Recognition of YbeY by an antibody Fv

This site on endoribonuclease YbeY from Candidatus Amesbacteria mixes aliphatic and aromatic side chains with charged groups and stretches of strand. A binder must cover nonpolar surface while compensating the polar groups it takes out of water. All structures and binding outcomes here are computed predictions, and none was measured.

The target: MINTVIINELGYKVDRDGLLAAVEETIRSKGVKERTEIVISLVDEAEMKKLHKQYMETDETTDVLSFPLEFDRVYPDGITRLGDIAVCVPVAERQARENGRSIQEEINFLVRHGAMHLLGVHHE

The starting antibody: VH: EVQLVQSGAEVKKPGESLKISCKGSGYDFTSDWIGWVRQMPGKGLEWMGIINLSKLKIRYSPSFQGQVTISADKSITTAYLQWSSLKASDTAMYYCARYTKEESSPPFDLWGQGTLVTVSS VL: DIVMTQTPLSSPVTLGQPASISCRSSQSSLVLIFLRFSSWLQQRPGQPPRLLIYELYVRYSGVPDRFSGSGAGTDFTLKISRVEAEDVGVYYCMQYGFFLVTFGGGTKVEIK

Predicted complex (target, then binder):
């Protein structure tokens, strides 16, 4: 069972079911089957800059940031935890316009990218 | 034996300069970061800043930027904490600690023994 | 900036009884990062700090199994199942990033 937690304290309008499907498709493609947890946080630019400052060497703002944990570690409560994905929704909105697709399509794309990174898949 | 060995206790007067050291031994520390922590008498731990021993890249806590100088000599695997003009409020225990960025290594797993700095008239 | 709020400030405990120390991070946008960037330190009287628990759950080498860490969200806990005399000291929670490190205010564990 995959438990995907979405943190949306600023109240961005998103299709929750679409987001969950995008994440779960990505996770299942890597053979993850056990009790698994992943967290997605929808943040603004100020929060993304703060996360970069706290956990990275830069204070830049980006569209998506991933914080992986060891995907093959089972924690004492029996859960495997993949990590956090932070999506900067204002950046995603701008990118959706530039890419000629809906905001929801852009967010889903970024979440898939973040999920692949949590599983050790490197794009670049 | 892997250890961080700090210079001995110092008794100083306000206005004097001081440079204390933290030497890594028993292992090649050149890829590691060395951080400095202040503990005023009876108080908790305060993060001061950090230096990479090979790249000599330095980051200060905002509270300590401009108050101290962090430096290193990579040829002897030694980090330094330095004051140009000591104040009585600099009286504290100063620790160095190892930080590694590698995911499998626990950060701050190795601490120096501390250097007591006393600044009094 | 991250603030680590640690409770209680002091924990007098009868030998052989449990102790529990709590820490709350002001970071709210990430939930699982505590598992990677959170630790517990022990400072015995007159000694430097030493690493006790890292990655929220993992005991450092040589740490007795009576020490355990747990956490949910921005709250995490250090438990000592049976306090021994050698456990006297001050305990600090710590959250770290690349160059920003934040300590909790400390909890003094002492035998009553």
């Amino acid at each position: 069972m995959i438990n995907t937690v979405i943190i949306n304290e600023l109240g961005y309008k998103v299709d929750r079911d679409g987001l969950l499907a995008a994440v779960e498709e990505t996770i299942r493609s890597k053979g993850v089957k056990e009790r698994t947890e992943i967290v997605i946080s929808l943040v603004d630019e100020a929060e993304m800059k703060k996360l970069h400052k706290q956990y990275m060497e830069t204070d830049e703002t980006t569209d998506v940031l991933s914080f992986p944990l060891e995907f093959d570690r089972v924690y004492p409560d029996g859960i495997t935890r993949l990590g956090d994905i932070a999506v900067c929704v204002p950046v995603a909105e701008r990118q959706a316009r530039e890419n000629g697709r809906s905001i929801q399509e852009e967010i889903n794309f970024l979440v898939r990218h973040g999920a692949m990174h949590l599983l050790g898949v490197h794009h670049e | 034996e892997v250890q961080l060995v700090q210079s001995g206790a110092e008794v100083k007067k306000p206005g004097e300069s001081l440079k204390i050291s933290c030497k890594g031994s028993g292992y090649d520390f050149t890829s590691d970061w060395i951080g400095w922590v202040r503990q005023m008498p009876g108080k908790g731990l305060e993060w001061m800043g950090i230096i990479n021993l090979s790249k000599l890249k330095i980051r200060y806590s905002p509270s300590f930027q401009g108050q101290v100088t962090i430096s290193a000599d990579k040829s002897i695997t030694t980090a330094y904490l330095q004051w140009s003009s000591l104040k009585a409020s600099d009286t504290a225990m100063y620790y160095c600690a190892r930080y590694t960025k590698e995911e499998s290594s626990p950060p701050f797993d190795l601490w120096g023994q501390g250097t007591l700095v006393t600044v009094s008239s | 900036d991250i603030v680590m709020t640690q409770t209680p400030l002091s924990s007098p405990v009868t030998l052989g009884q449990p102790a529990s120390i709590s820490c709350r991070s002001s970071q709210s946008s990430l939930v699982l990062i505590f598992l990677r960037f959170s630790s517990w330190l022990q400072q015995r009287p007159g000694q430097p700090p030493r690493l006790l628990i890292y990655e929220l759950y993992v005991r450092y080498s040589g740490v007795p199994d009576r020490f355990s860490g747990s956490g949910a969200g921005t709250d995490f806990t250090l438990k000592i199942s049976r306090v021994e005399a050698e456990d006297v000291g001050v305990y600090y929670c710590m959250q770290y990033g690349f160059f920003l490190v934040t300590f909790g205010g400390g909890t003094k564990v002492e035998i009553k």

Antibody residues carry H: for the heavy chain or L: for the light chain, and target residues have no prefix. Numbering is sequential along each chain. Every variant is made from the baseline, the best design so far.

The first variant combines L:F37Q and L:L100P, replacing side chains that rest on Tyr55 and Gln54, respectively. With this pair, predicted affinity falls sharply, and the baseline stays. No reliable pose emerges. Lost nonpolar contact with the target helix is a plausible cause, though neither substitution can be singled out.

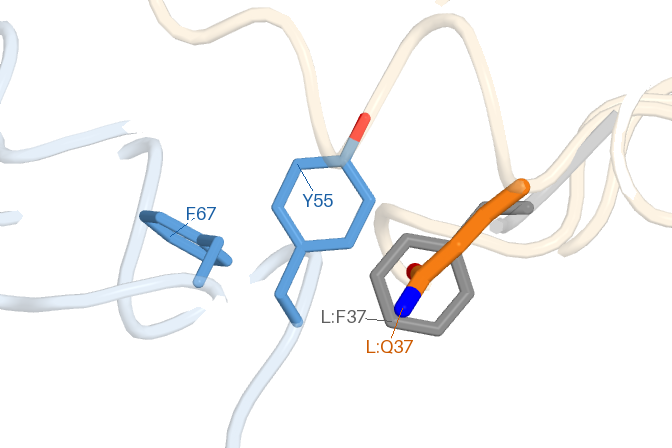
L:F37Q on the baseline pose near Tyr55 and Phe67, with the old side chain gray, the new one orange and target residues blue. Throughout, dashed lines are the polar contacts of just the one model drawn; some don't hold up in repeat predictions, and the text doesn't count them.

L:R36I and L:F37W replace an arginine that touches Leu69 and hydrogen-bonds to the Pro68 backbone, and the phenylalanine on Tyr55. The pair appears to leave predicted affinity far higher, and this variant becomes the baseline. L:Ile36 meets Leu69, Tyr75 and Arg81, and L:Trp37 also lies on Leu69. Elsewhere, L:Phe98 and L:Leu100 reach Tyr55 and L:Tyr57 hydrogen-bonds to Asp77, while L:Ser29 loses its backbone bond to Ser41. Better nonpolar coverage around Leu69 may explain the gain, which belongs to the pair jointly.

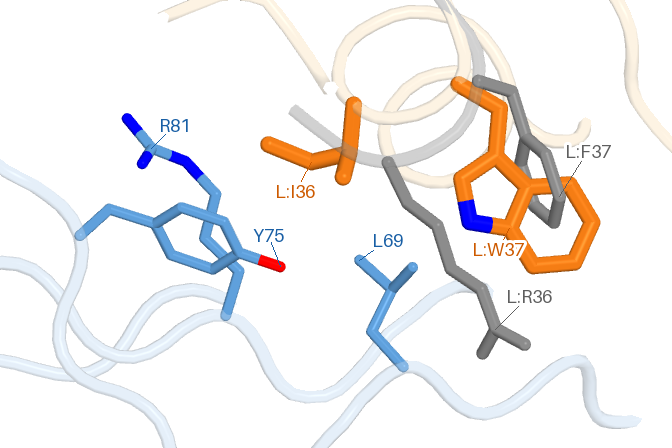
L:R36I and L:F37W near Leu69, Tyr75 and Arg81, with the old binder laid onto the new pose.

L:S29N and L:V31N replace a serine hydrogen-bonded to Glu47 and a valine that touches Ile7 and bonds through its backbone to Asp84. Under these substitutions, computed affinity drops steeply. The complex cannot be placed with confidence, but two polar amides may be costly to bury here.

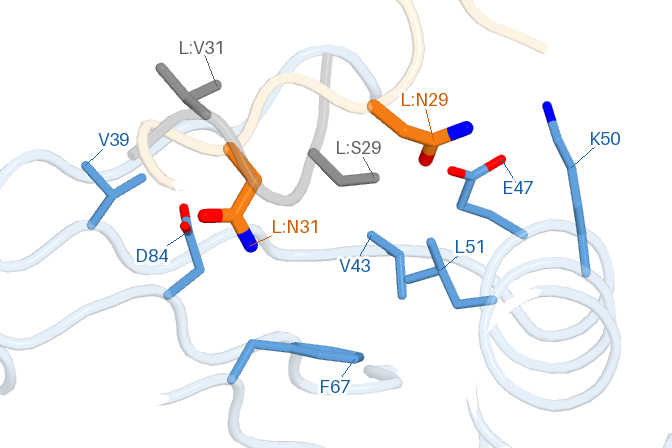
L:S29N and L:V31N on the baseline pose, with Val39, Glu47, Leu51 and Asp84.

L:F98I removes a ring that lies against Tyr55 and Phe67. With it, the modelled association deteriorates greatly. Isoleucine finds no lasting contact, and the bond from L:Tyr57 to Asp77 disappears. Hydrophobicity alone seems insufficient, since the shorter, branched chain probably cannot reach the two target rings.

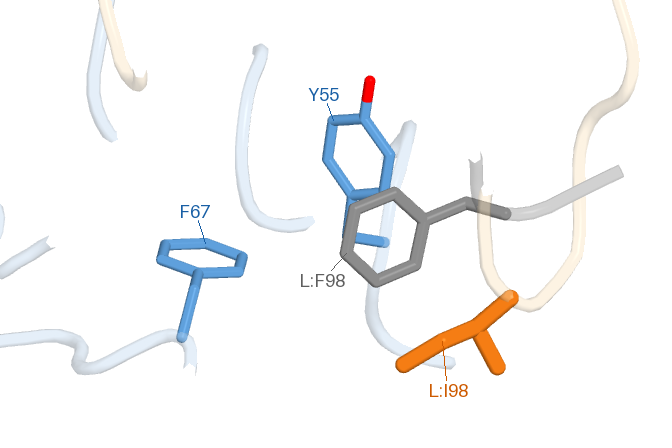
L:F98I beside Tyr55 and Phe67.

L:S29P and L:I36R replace the serine bonded to Glu47 and the isoleucine on Leu69, Tyr75 and Arg81. This variant is predicted to bind about as tightly as the baseline, which is kept. L:Pro29 touches Glu47 and Leu51 and makes a backbone hydrogen bond to Ser41, while L:Arg36 keeps only Leu69. A gain at one position may offset a loss at the other, or both may be nearly neutral.

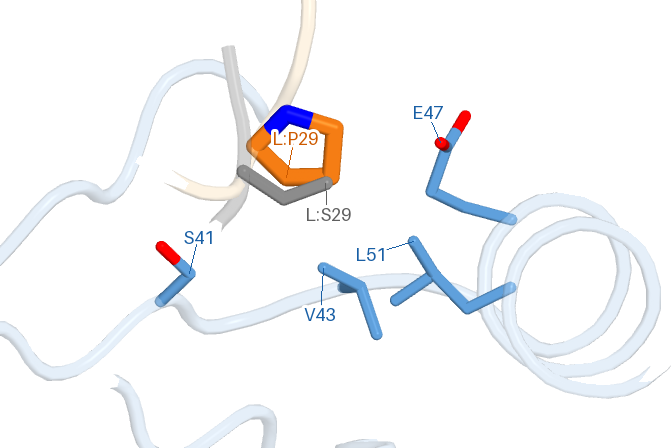
L:S29P with Ser41, Val43, Glu47 and Leu51.

L:L30Y and L:L32P alter two leucines of CDR-L1, the first light-chain binding loop. L:Leu30 touches Leu51, Tyr55, Phe67 and Asp84. L:Leu32 sits among Glu37, Ile38, Val39, Arg81 and Gly83, its backbone bonded to Asp84. For this variant, the modelled interface binds far worse. The pose shifts, putting L:Tyr30 against Glu9, Leu10 and Glu47, and L:Pro32 against Ile7 and Val39. Both L:Val31 and L:Pro32 lack the former backbone bonds to Asp84. Proline's missing amide hydrogen and tyrosine's bulk could each contribute.

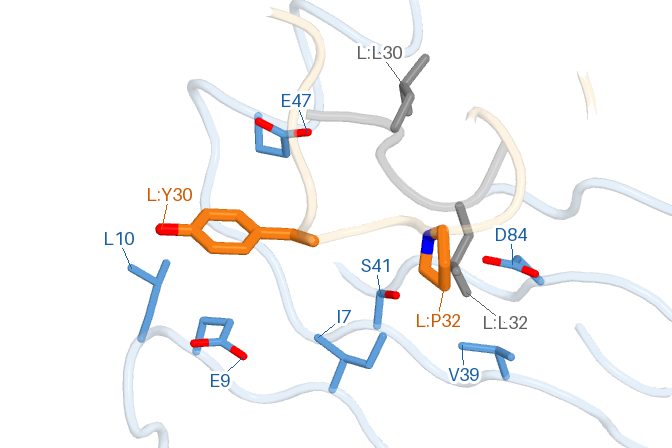
L:L30Y and L:L32P near Ile7, Glu9, Val39 and Glu47, with the old binder laid onto the new pose.

L:L32N and L:F98W change that same leucine beside Val39 and the phenylalanine on Tyr55 and Phe67. Given both, affinity is expected to decrease greatly. In a shifted pose, L:Asn32 retains only the backbone bond to Asp84, and L:Trp98 touches only Tyr55. Lost packing at either position may be responsible.

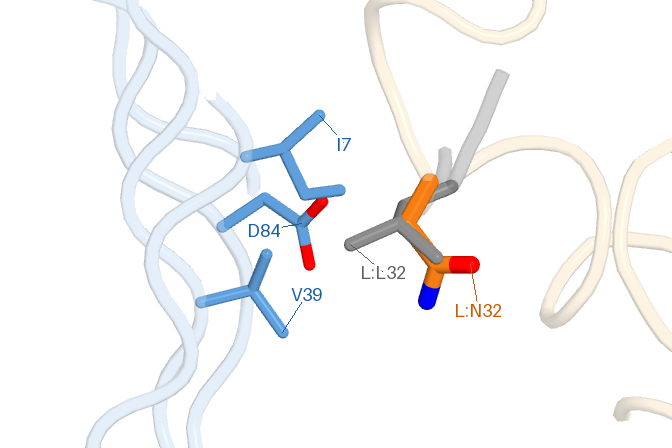
L:L32N near Ile7, Val39 and Asp84, with the old binder laid onto the new pose.

L:L32F alone replaces the leucine lying between Val39 and Gly83. It would seem to leave predicted affinity far lower. No dependable pose is found, so contacts offer no explanation, but a rigid ring may be too large for the space that leucine fills.

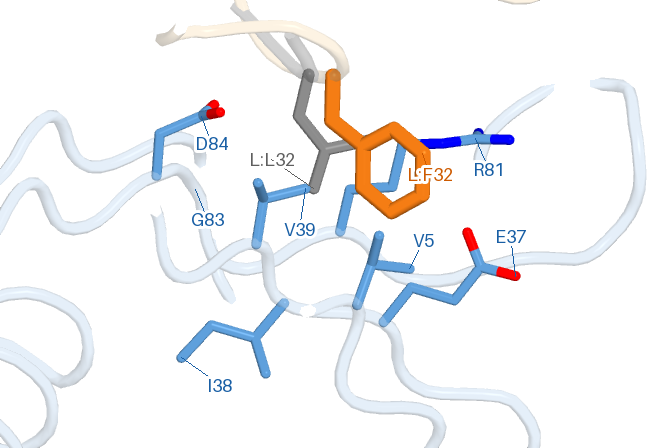
L:L32F with Glu37, Val39, Arg81 and Gly83.

L:V31L adds one carbon to the valine that touches Ile7 and bonds to Asp84. Under this substitution, computed affinity goes down sharply. Leucine contacts Ser41, Leu51, Phe67 and Asp84 in a shifted pose, where L:Leu30 loses Leu51 and Tyr55 and L:Ser29 loses its bond to Glu47. The longer side chain apparently competes for its neighbour's site.

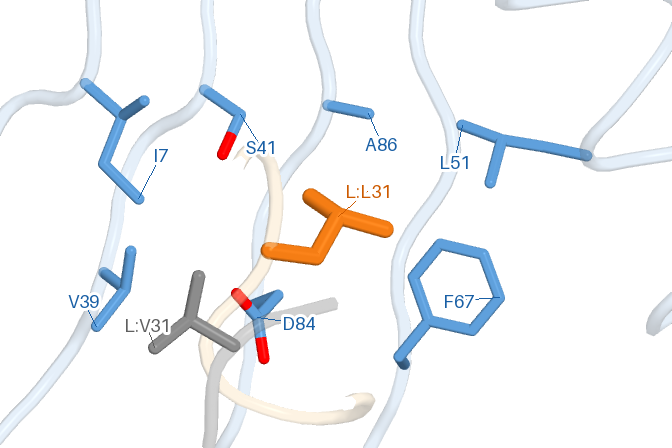
L:V31L with Ile7, Ser41, Leu51, Phe67 and Asp84.

H:S104V, at a serine with no stable target contact, is next paired with L:V31L at the valine on Ile7. With both, the modelled association is much weaker than the baseline's. H:Val104 makes no lasting contact either, while L:Leu31 again occupies Leu51, Phe67 and Asp84 as the pose shifts. The same neighbouring contacts vanish, suggesting the same disturbance.

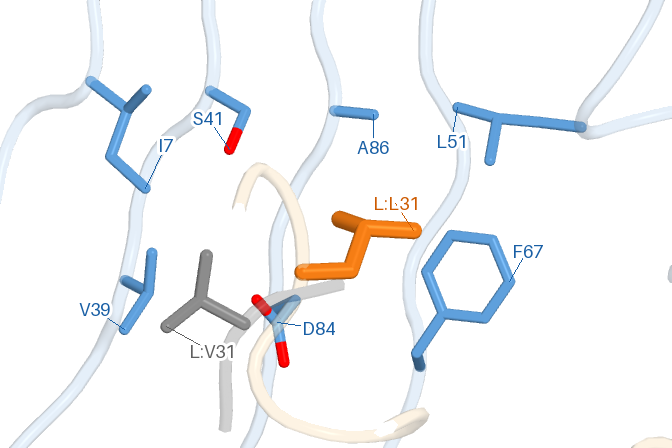
L:V31L in the paired variant, with Leu51, Phe67 and Asp84.

L:G97P replaces a CDR-L3 glycine that has no persistent contact with the target. The variant is predicted to bind more tightly and becomes the baseline. Proline makes no persistent contact either. However, L:Ser29 regains its backbone bond to Ser41 and touches Leu51, L:Val31 moves from Ile7 to Val39, and H:Glu103 no longer lies near the like-charged Glu70. The effect is presumably indirect, perhaps through stiffening of the loop beside L:Phe98.

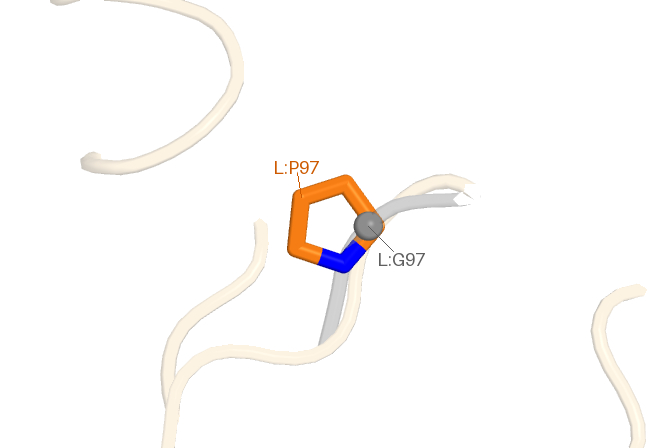
L:G97P, with no target residue close enough to be drawn.

L:L35T and L:E55P replace a leucine that grazes Arg81 and a glutamate salt-bridged to Arg73. For this variant, the computed interface binds far worse. Neither new residue holds a contact, the pose shifts, and H:Lys57 loses its salt bridge to Glu57. Losing both ion pairs may matter, as may backbone strain from proline, but the substitutions are not separated.

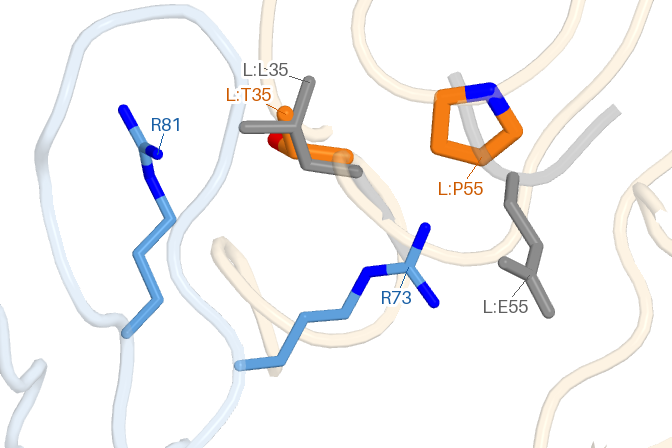
L:L35T and L:E55P with Arg73 and Arg81.

L:L32Q puts an amide in place of the leucine touching Glu37, Ile38, Val39, Arg81 and Gly83. In this case, affinity is expected to fall greatly. Glutamine keeps the last three contacts and the Asp84 bond, and adds a hydrogen bond to the Gly83 backbone. That addition probably cannot repay the lost packing and the cost of taking an amide out of water.

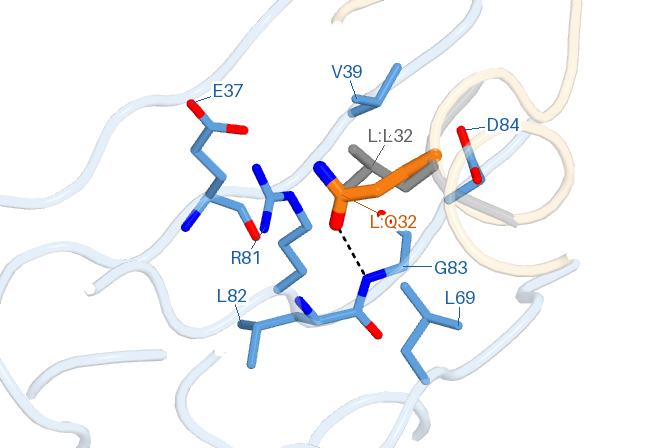
L:L32Q with Val39, Arg81, Gly83 and Asp84.

L:L30W and L:F98N replace two residues that both touch Tyr55 and Phe67, the leucine also meeting Leu51 and Asp84. Together they appear to leave predicted affinity far lower. No trustworthy pose results, so crowding by tryptophan and loss of aromatic contact with asparagine remain conjectures.

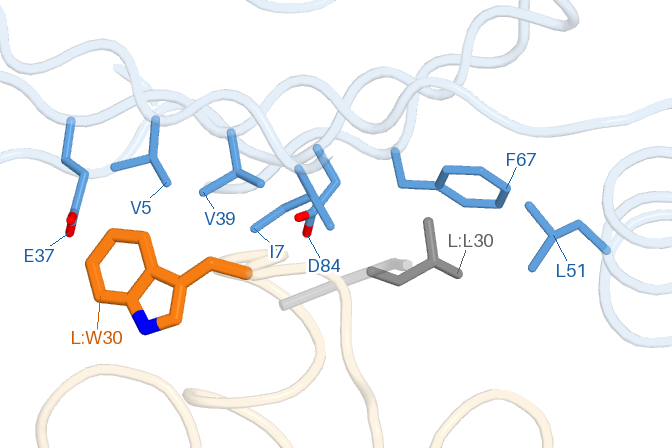
L:L30W on the baseline pose, with Val39, Leu51, Phe67 and Asp84.

The best design carries L:R36I, L:F37W and L:G97P. Its interface is modelled with confidence, and it is predicted to bind far better than the start.

Its sequence: VH: EVQLVQSGAEVKKPGESLKISCKGSGYDFTSDWIGWVRQMPGKGLEWMGIINLSKLKIRYSPSFQGQVTISADKSITTAYLQWSSLKASDTAMYYCARYTKEESSPPFDLWGQGTLVTVSS VL: DIVMTQTPLSSPVTLGQPASISCRSSQSSLVLIFLIWSSWLQQRPGQPPRLLIYELYVRYSGVPDRFSGSGAGTDFTLKISRVEAEDVGVYYCMQYPFFLVTFGGGTKVEIK

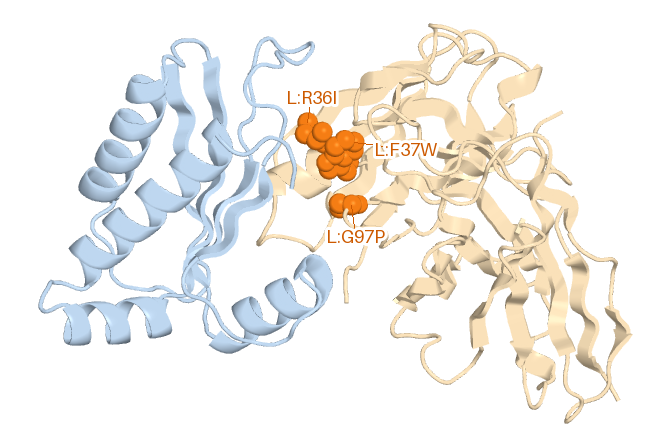
The whole final complex, with the target pale blue, the binder pale orange and side chains that differ from the start as orange spheres.

The predictions favor an interface carried mainly by CDR-L1, with nonpolar side chains of closely matched size. L:Leu30 covers Leu51, Tyr55 and Phe67, compact L:Val31 rests on Val39, and L:Leu32 fits between Val39 and Gly83. The backbones of L:Val31, L:Leu32 and L:Ile33 hydrogen-bond to Asp84. Around this core, the predictions favor L:Ile36 together with L:Trp37 on Leu69, and L:Pro97 beside a phenylalanine that reaches Tyr55 and Phe67. The best design also has salt bridges from L:Glu55 to Arg73 and from H:Lys57 and H:Arg59 to Glu57. The clearest things to avoid are lengthening L:Val31 to leucine, putting a ring or an amide in place of L:Leu32, and trading the ring of L:Phe98 for a shorter aliphatic chain. Larger residues at L:Leu30 and proline at L:Glu55 also look unfavorable, though they appear only in paired variants.